The starting design is a 120-residue nanobody that lies across two helical stretches of its target, a cyclase from Actinomycetota. All structures and outcomes here are computed, with each change judged by how a predicted interface scores and never by experiment.

Target sequence: MSTLLAIRHNVADFSVWRVSYDRAATIRATHGCTADSVFRSAEYPNDVFVTHEFPSHAQASAFVADPQLHKLMEVAGVASAPRFEIFDRA

Starting nanobody: QVQLQESGGGLVQPGGSLRLSCAASGSISDEYTMGWYRQTPGNQRELVATIFDDGSAGYADSLKGRFTISRENAENTVYLQMNSLKPEDTAIYYCKYVDLSPDTPYEDYWGQGTQVTVSS

This is the structural model for those sequences.
Amino acid sequence: MSTLLAIRHNVADFSVWRVSYDRAATIRATHGCTADSVFRSAEYPNDVFVTHEFPSHAQASAFVADPQLHKLMEVAGVASAPRFEIFDRA
Amino acid sequence: QVQLQESGGGLVQPGGSLRLSCAASGSISDEYTMGWYRQTPGNQRELVATIFDDGSAGYADSLKGRFTISRENAENTVYLQMNSLKPEDTAIYYCKYVDLSPDTPYEDYWGQGTQVTVSS
Repeated sequence: MSTLLAIRHNVADFSVWRVSYDRAATIRATHGCTADSVFRSAEYPNDVFVTHEFPSHAQASAFVADPQLHKLMEVAGVASAPRFEIFDRA
Repeated sequence: QVQLQESGGGLVQPGGSLRLSCAASGSISDEYTMGWYRQTPGNQRELVATIFDDGSAGYADSLKGRFTISRENAENTVYLQMNSLKPEDTAIYYCKYVDLSPDTPYEDYWGQGTQVTVSS
């Protein structure tokens, strides 16, 4: 309820990426993620913007640092260096 | 260590079908993904399909509806059923395996490839 993780990157193929994203639901749940959303750029549909909500900054940071997340991103076909940004609720 | 053996490639006419197999042996984990990639001369390998240990599967958008990936639980083997083949599908098809076990580093394993040729 208090922390948003924003993630932006390109994917090689959205449908394939989505399967790996869905498998990461277990990792999200382990770190206490309470909500997630997936957006595709209207102009460049393989440019993906993802949001996750966490109860705390510490949980969001732990999720970003989880080596298992990074393995799944490799197999998902992430095609650019991901940008991770953490925002605390004002 | 993991070894991958592809089979099932060959020559087929447009509209035909082939079934590729990839048998994985060695230290196969309970959590993994396997997938098929293809490569034409002068180009990078492109993803065709992927499947996880739980059976969930994804397909490159351009190939949806024509190709099906599946796996055989007892034998650590994945299959690619290719239907309605077109000359554009001509390529070397490679199998890939990735161990998704916790606390293991990322490492991909590749087979030697099997040639698929679609021509009249």

Numbering runs sequentially along each chain, without an antibody scheme. In the nanobody's CDR2, Phe52 rests against the target's Val19, Ser20, Arg23 and Val75, while Asp53 and Asp54 form salt bridges with Arg23. CDR3 covers the target's other helical stretch, from Gln68 to Val75, with several hydrogen bonds to Lys71. Thr33 in CDR1 also meets that Val75, and the framework's Leu47 and Asp61 reach the target's Val16, Asp13 and Ser15.

## Step 1: Tyrosine at 58

What does G58Y do? Predicted binding is far weaker. The nanobody's Gly58 only grazes the target's Val16 and Val19, and with tyrosine there the complex cannot be modelled with confidence. A ring may not fit, or the backbone may need glycine's flexibility.

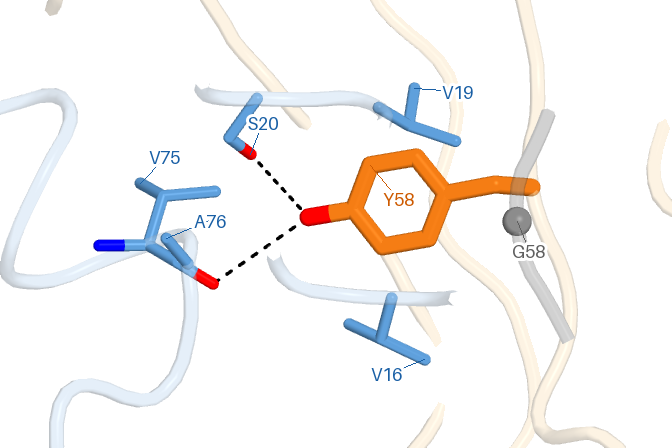
G58Y near the target's Val16 and Val19, with the old side chain gray, the new one orange and target residues blue. Here and below, any dashes link polar atoms that lie close in one sampled model; the description keeps to bonds found in a majority of the models.

## Step 2: A change in each CDR

How do E31I, Y59K and L100P fare together? The variant is far inferior by the score and has no reliable placement. The nanobody's Glu31 and Tyr59 were marginal contacts, but Leu100 lay against the target's Lys71 and Leu72 and made a backbone hydrogen bond to Gln68. Proline could distort that arrangement, though no single change can be blamed.

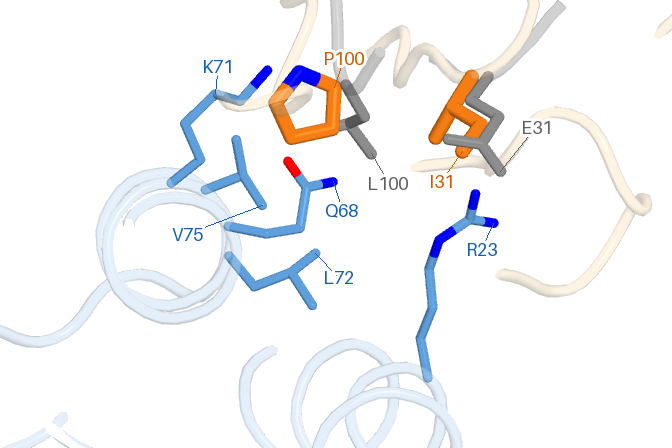
L100P and E31I, laid onto the earlier pose, near the target's Arg23, Gln68, Lys71 and Leu72.

## Step 3: Pairs in CDR2 and CDR3

What about A57E, G58I, S101Y and Y106N? Predicted binding falls steeply, and the position on the target becomes uncertain. The set puts bulk at the nanobody's Gly58 again and removes Tyr106's ring from the target's Lys71 and Glu74. Either could matter, as could the other two changes.

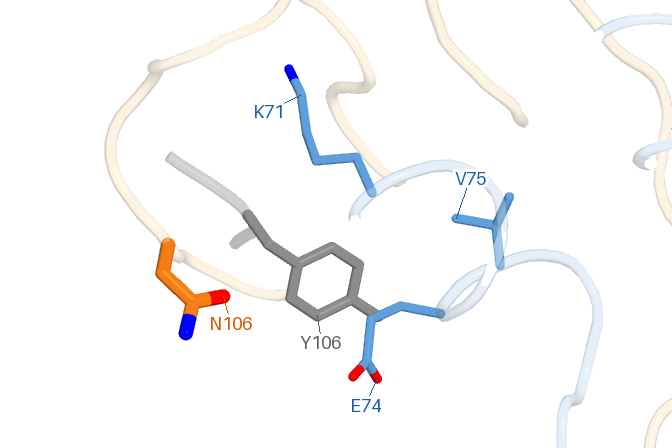
Y106N, laid onto the earlier pose, beside the target's Lys71, Glu74 and Val75.

## Step 4: Aspartate at 100

What happens with L100D alone? It is much inferior by the score, with no dependable pose. Pairing an acid with the target's Lys71 might look attractive, but the leucine lay against both that lysine and Leu72. The spot probably calls for a nonpolar side chain, since burying a charge is costly.

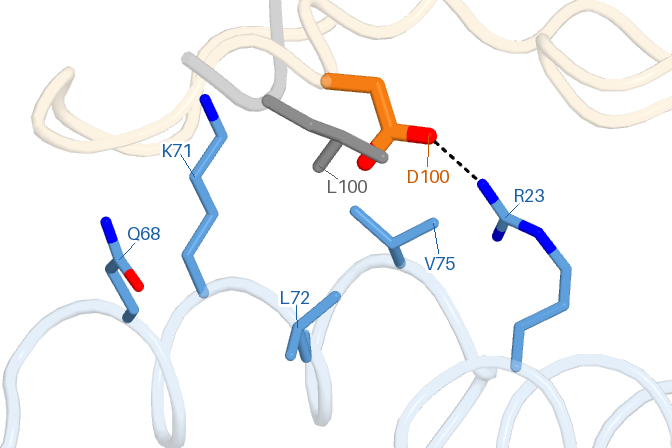
L100D among the target's Gln68, Lys71, Leu72 and Val75.

## Step 5: Serine at 52

How does F52S affect the design? Predicted binding is much weaker, and the nanobody no longer docks convincingly. Its Phe52 spanned both helical stretches, touching the target's Val19, Ser20, Arg23 and Val75. A small, polar serine presumably leaves that surface uncovered.

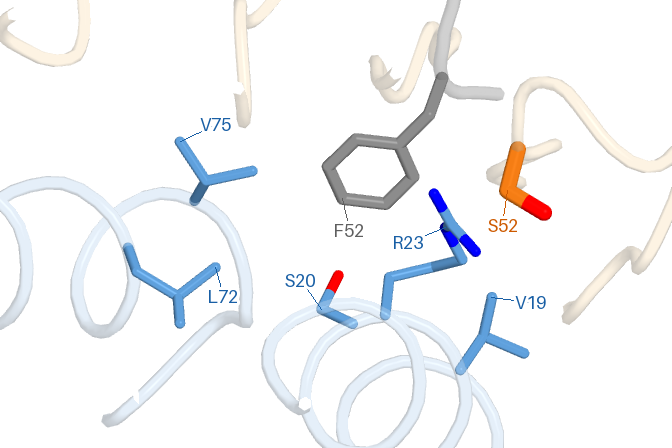
F52S facing the target's Val19, Ser20, Arg23 and Val75.

## Step 6: Four aromatics

Where do F52Y, S56W, L100Y and S101W lead? The result is far inferior by the score, without a trustworthy pose. All four side chains grow, including the nanobody's Phe52 and Leu100, which already sat against the target. Crowding is plausible, but its source is unresolved.

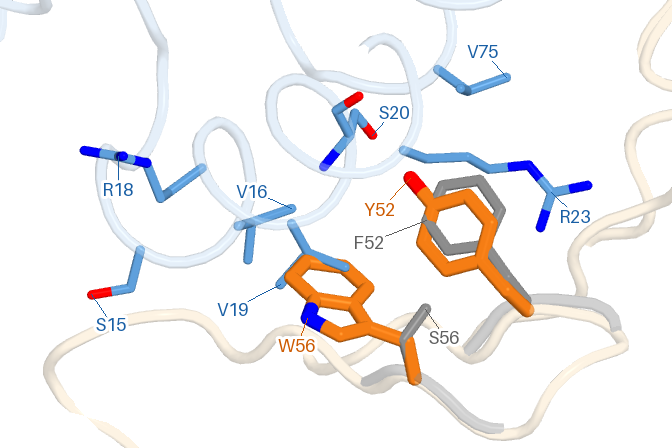
F52Y and S56W, laid onto the earlier pose, near the target's Val16, Val19, Ser20 and Arg23.

## Step 7: Tryptophan at 57

What comes of A57W? Predicted binding is weaker. Like the alanine before it, the tryptophan only brushes the target's Val19, so the big ring adds no real contact. The contacts do not explain the decline.

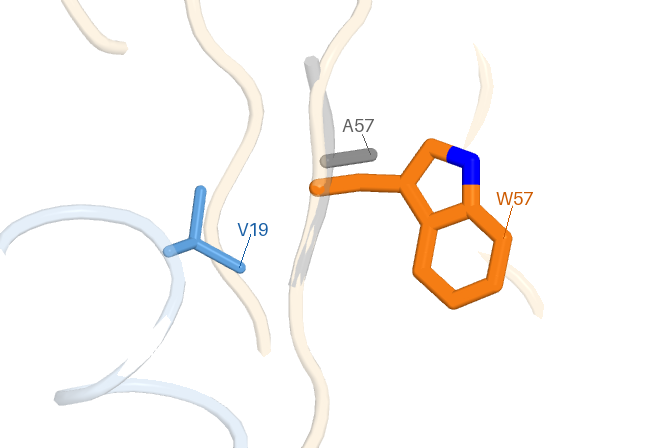
A57W beside the target's Val19.

## Step 8: Shifting charges

How does the set D53Y, D99M, P102T and Y106K perform? It is inferior by the score by a wide margin, and its placement is unclear. The nanobody gives up the acid that paired with the target's Arg23, and a lysine replaces the ring beside the target's Lys71. Both are plausible costs, though neither is tested alone here.

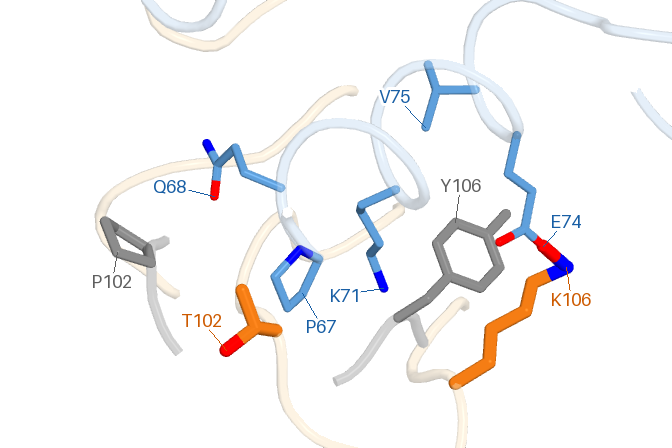
Y106K and P102T near the target's Gln68, Lys71 and Glu74.

## Step 9: Valine, leucine and two polar swaps

What follows from T33V, A57L, D103N and D108E? Predicted binding is stronger, and all four carry forward into the best design so far. The nanobody's Val33 meets the target's Val75 as threonine did, with a methyl replacing the hydroxyl, which may suit that nonpolar neighbour. Leu57 still only skims the target's Val19, and positions 103 and 108 make no lasting contact. No one change can take the credit.

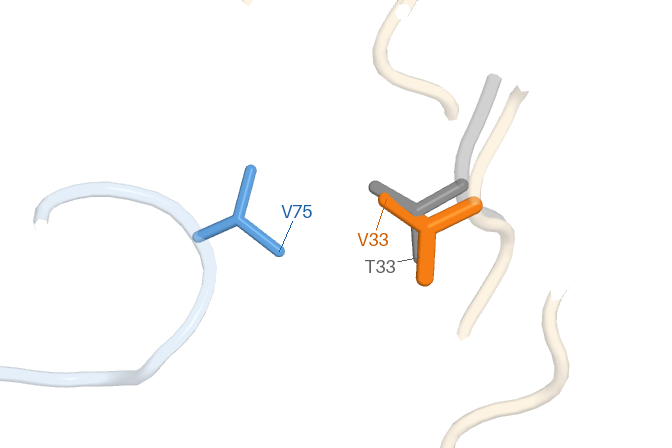
T33V against the target's Val75.

## Step 10: Asparagine at 106

What does Y106N do by itself? It is far inferior by the score to the best design so far. Tyrosine lay against the target's Lys71 and Glu74, whereas asparagine keeps only Lys71. A broad ring probably covers the carbon portions of those long side chains better, and its loss may have contributed in step 3.

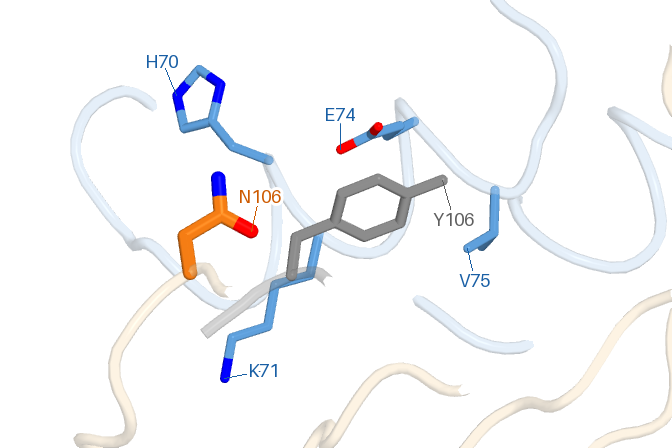
Y106N next to the target's Lys71 and Glu74.

## Step 11: One larger, two smaller

How do V33L, L57A and S101G work out? The variant is superior by the score and becomes the best design so far, with alanine back at 57. The nanobody's Leu33 stays against the target's Val75, and Gly101 keeps the backbone hydrogen bond to Lys71. Leu100, itself unchanged, trades the target's Leu72 for Val75. Glycine may let CDR3 settle differently, but the three effects cannot be separated.

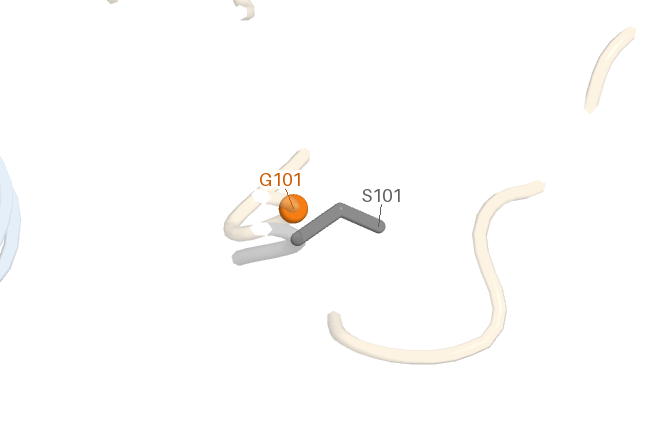
S101G, with no target residue close enough to be drawn.

## Step 12: Positions 57 and 99 to 101

What is the effect of A57G, D99I, L100Y and G101S? Predicted binding weakens sharply, and no credible pose emerges. The nanobody's Ala57 and Asp99 were only light contacts by now, and serine at 101 was tolerated earlier. That casts suspicion, without proof, on tyrosine displacing Leu100 from the target's Lys71 and Val75.

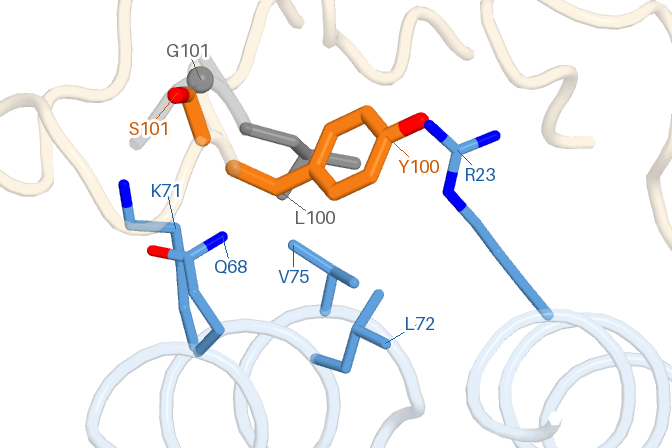
L100Y and G101S, laid onto the earlier pose, near the target's Gln68, Lys71 and Val75.

## Step 13: Around Arg23 and Lys71

What do E31D, F52L, P102V and T104A bring? The variant is much inferior by the score and sits in a different pose. The nanobody's Asp31 gains a salt bridge with the target's Arg23, but Leu52 keeps only Val19 of the five target residues that phenylalanine had come to touch. Ala104 loses threonine's hydrogen bonds to the target's Lys71. One new ion pair apparently cannot offset such losses.

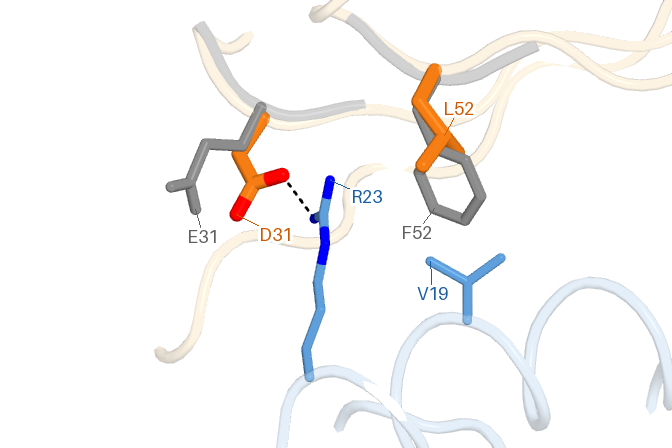
F52L and E31D near the target's Val19 and Arg23, with the old binder laid onto the new pose.

## Step 14: Charges, a ring and a proline

How does the design respond to E31K, T50E, S56W and T104P? Predicted binding is far weaker, with the docking left in doubt. On the earlier pose, the nanobody's Lys31 would approach the target's like-charged Arg23, and Glu50 its nonpolar Val16. Pro104 also lacks the hydroxyl threonine offered the target's Lys71. Any of the four could be responsible.

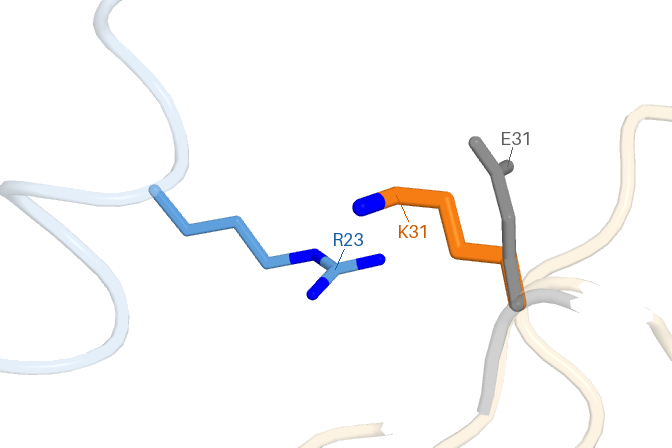
E31K, laid onto the earlier pose, near the target's Arg23.

## Step 15: Positions 52, 58, 100 and 105

What happens with F52Y, G58D, L100F and P105V? By the score this is far inferior, and the complex is too uncertain to read contacts from. It alters the nanobody's Phe52, Gly58 and Leu100, each sensitive to a single change earlier. Even modest swaps may be costly there, though this combination cannot show which.

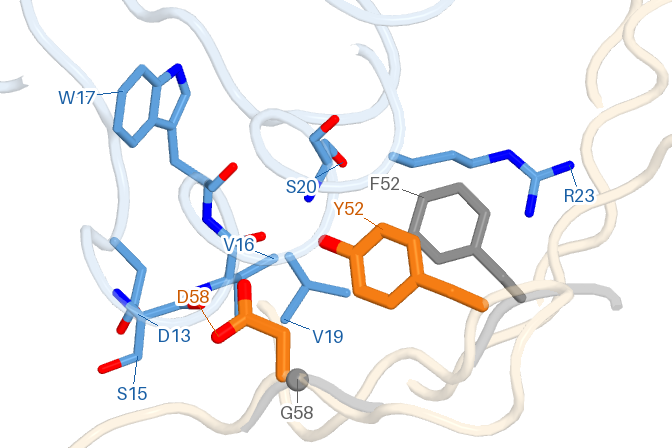
F52Y and G58D, laid onto the earlier pose, near the target's Val16, Val19, Ser20 and Arg23.

## Step 16: Valine at 59

What does Y59V do? Predicted binding is stronger, making this the best design so far. Like tyrosine, valine only grazes the target's Asp13, Ser15 and Val16, and the new contacts appear nearby. The nanobody's Thr50 now rests against Val16, its Asp61 presses against Asp13, and its Lys64 hydrogen-bonds to Ser15. Removing the ring may let this edge sit closer.

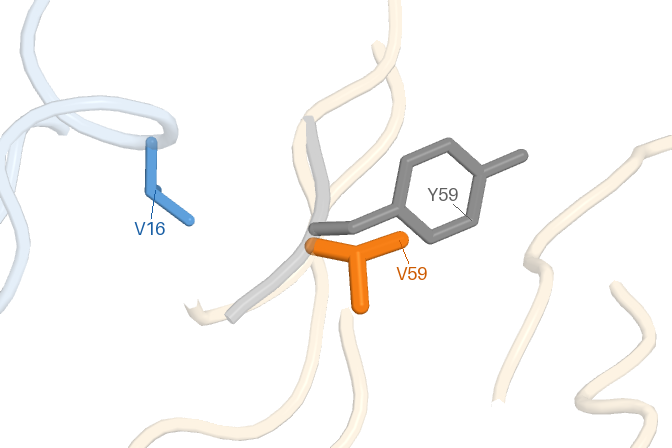
Y59V beside the target's Val16.

## Step 17: A glycine and three close relatives

How do E31G, L33I, D53E and Y106F compare? The variant is about level by the score, so it is not kept. The nanobody's Ile33 still meets the target's Val75, and Glu53 preserves the salt bridge with Arg23. Phe106 holds the target's Lys71 and Glu74, though not the Val75 that tyrosine had come to reach. The ring seems to matter more than its hydroxyl, unless effects cancel.

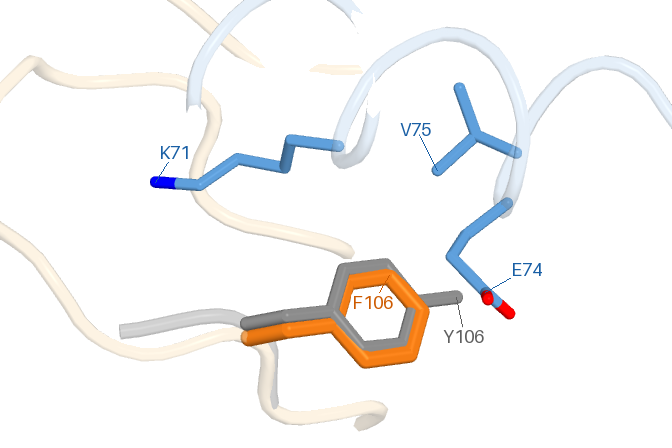
Y106F beside the target's Lys71, Glu74 and Val75.

## The resulting design

The best design overall comes from step 16 and carries T33L, Y59V, S101G, D103N and D108E. Its interface is confidently modelled, and predicted binding is far stronger than at the start.

Final nanobody: QVQLQESGGGLVQPGGSLRLSCAASGSISDEYLMGWYRQTPGNQRELVATIFDDGSAGVADSLKGRFTISRENAENTVYLQMNSLKPEDTAIYYCKYVDLGPNTPYEEYWGQGTQVTVSS

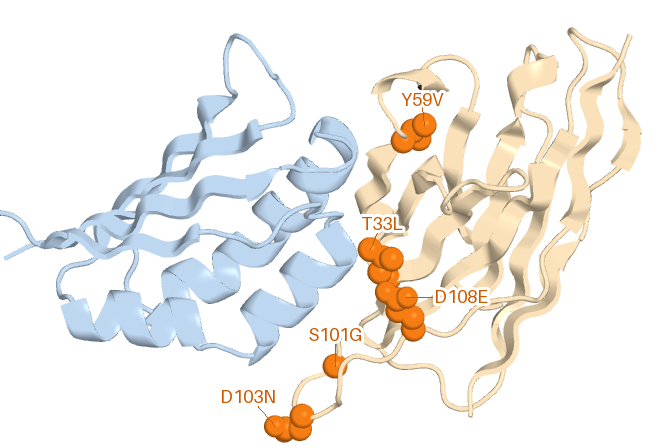
The final complex, with the target pale blue, the nanobody pale orange and side chains that differ from the start as orange spheres.

## What this target wants

The predictions favor nonpolar cover for the target's Val75 and its surroundings. On the nanobody, that means phenylalanine at 52 bridging the two helical stretches, leucine at 100, an aromatic ring at 106 over the target's Lys71 and Glu74, and an aliphatic side chain at 33 alongside Val98.

Around that core, the favored designs keep acids at 53 and 54 for the target's Arg23, and hydrogen bonds from CDR3 to its Gln68 and Lys71, including those of Thr104. Near the target's Ser15 and Val16, the predictions prefer valine to tyrosine at the nanobody's position 59, with Leu47, Thr50, Asp61 and Lys64 making the contacts.

They argue against small polar or charged replacements at the nanobody's positions 52, 100 and 106, and against large rings at 57 and 58. Every variant that replaced Phe52, Gly58 or Leu100 has far weaker predicted binding, so those three are the first to preserve.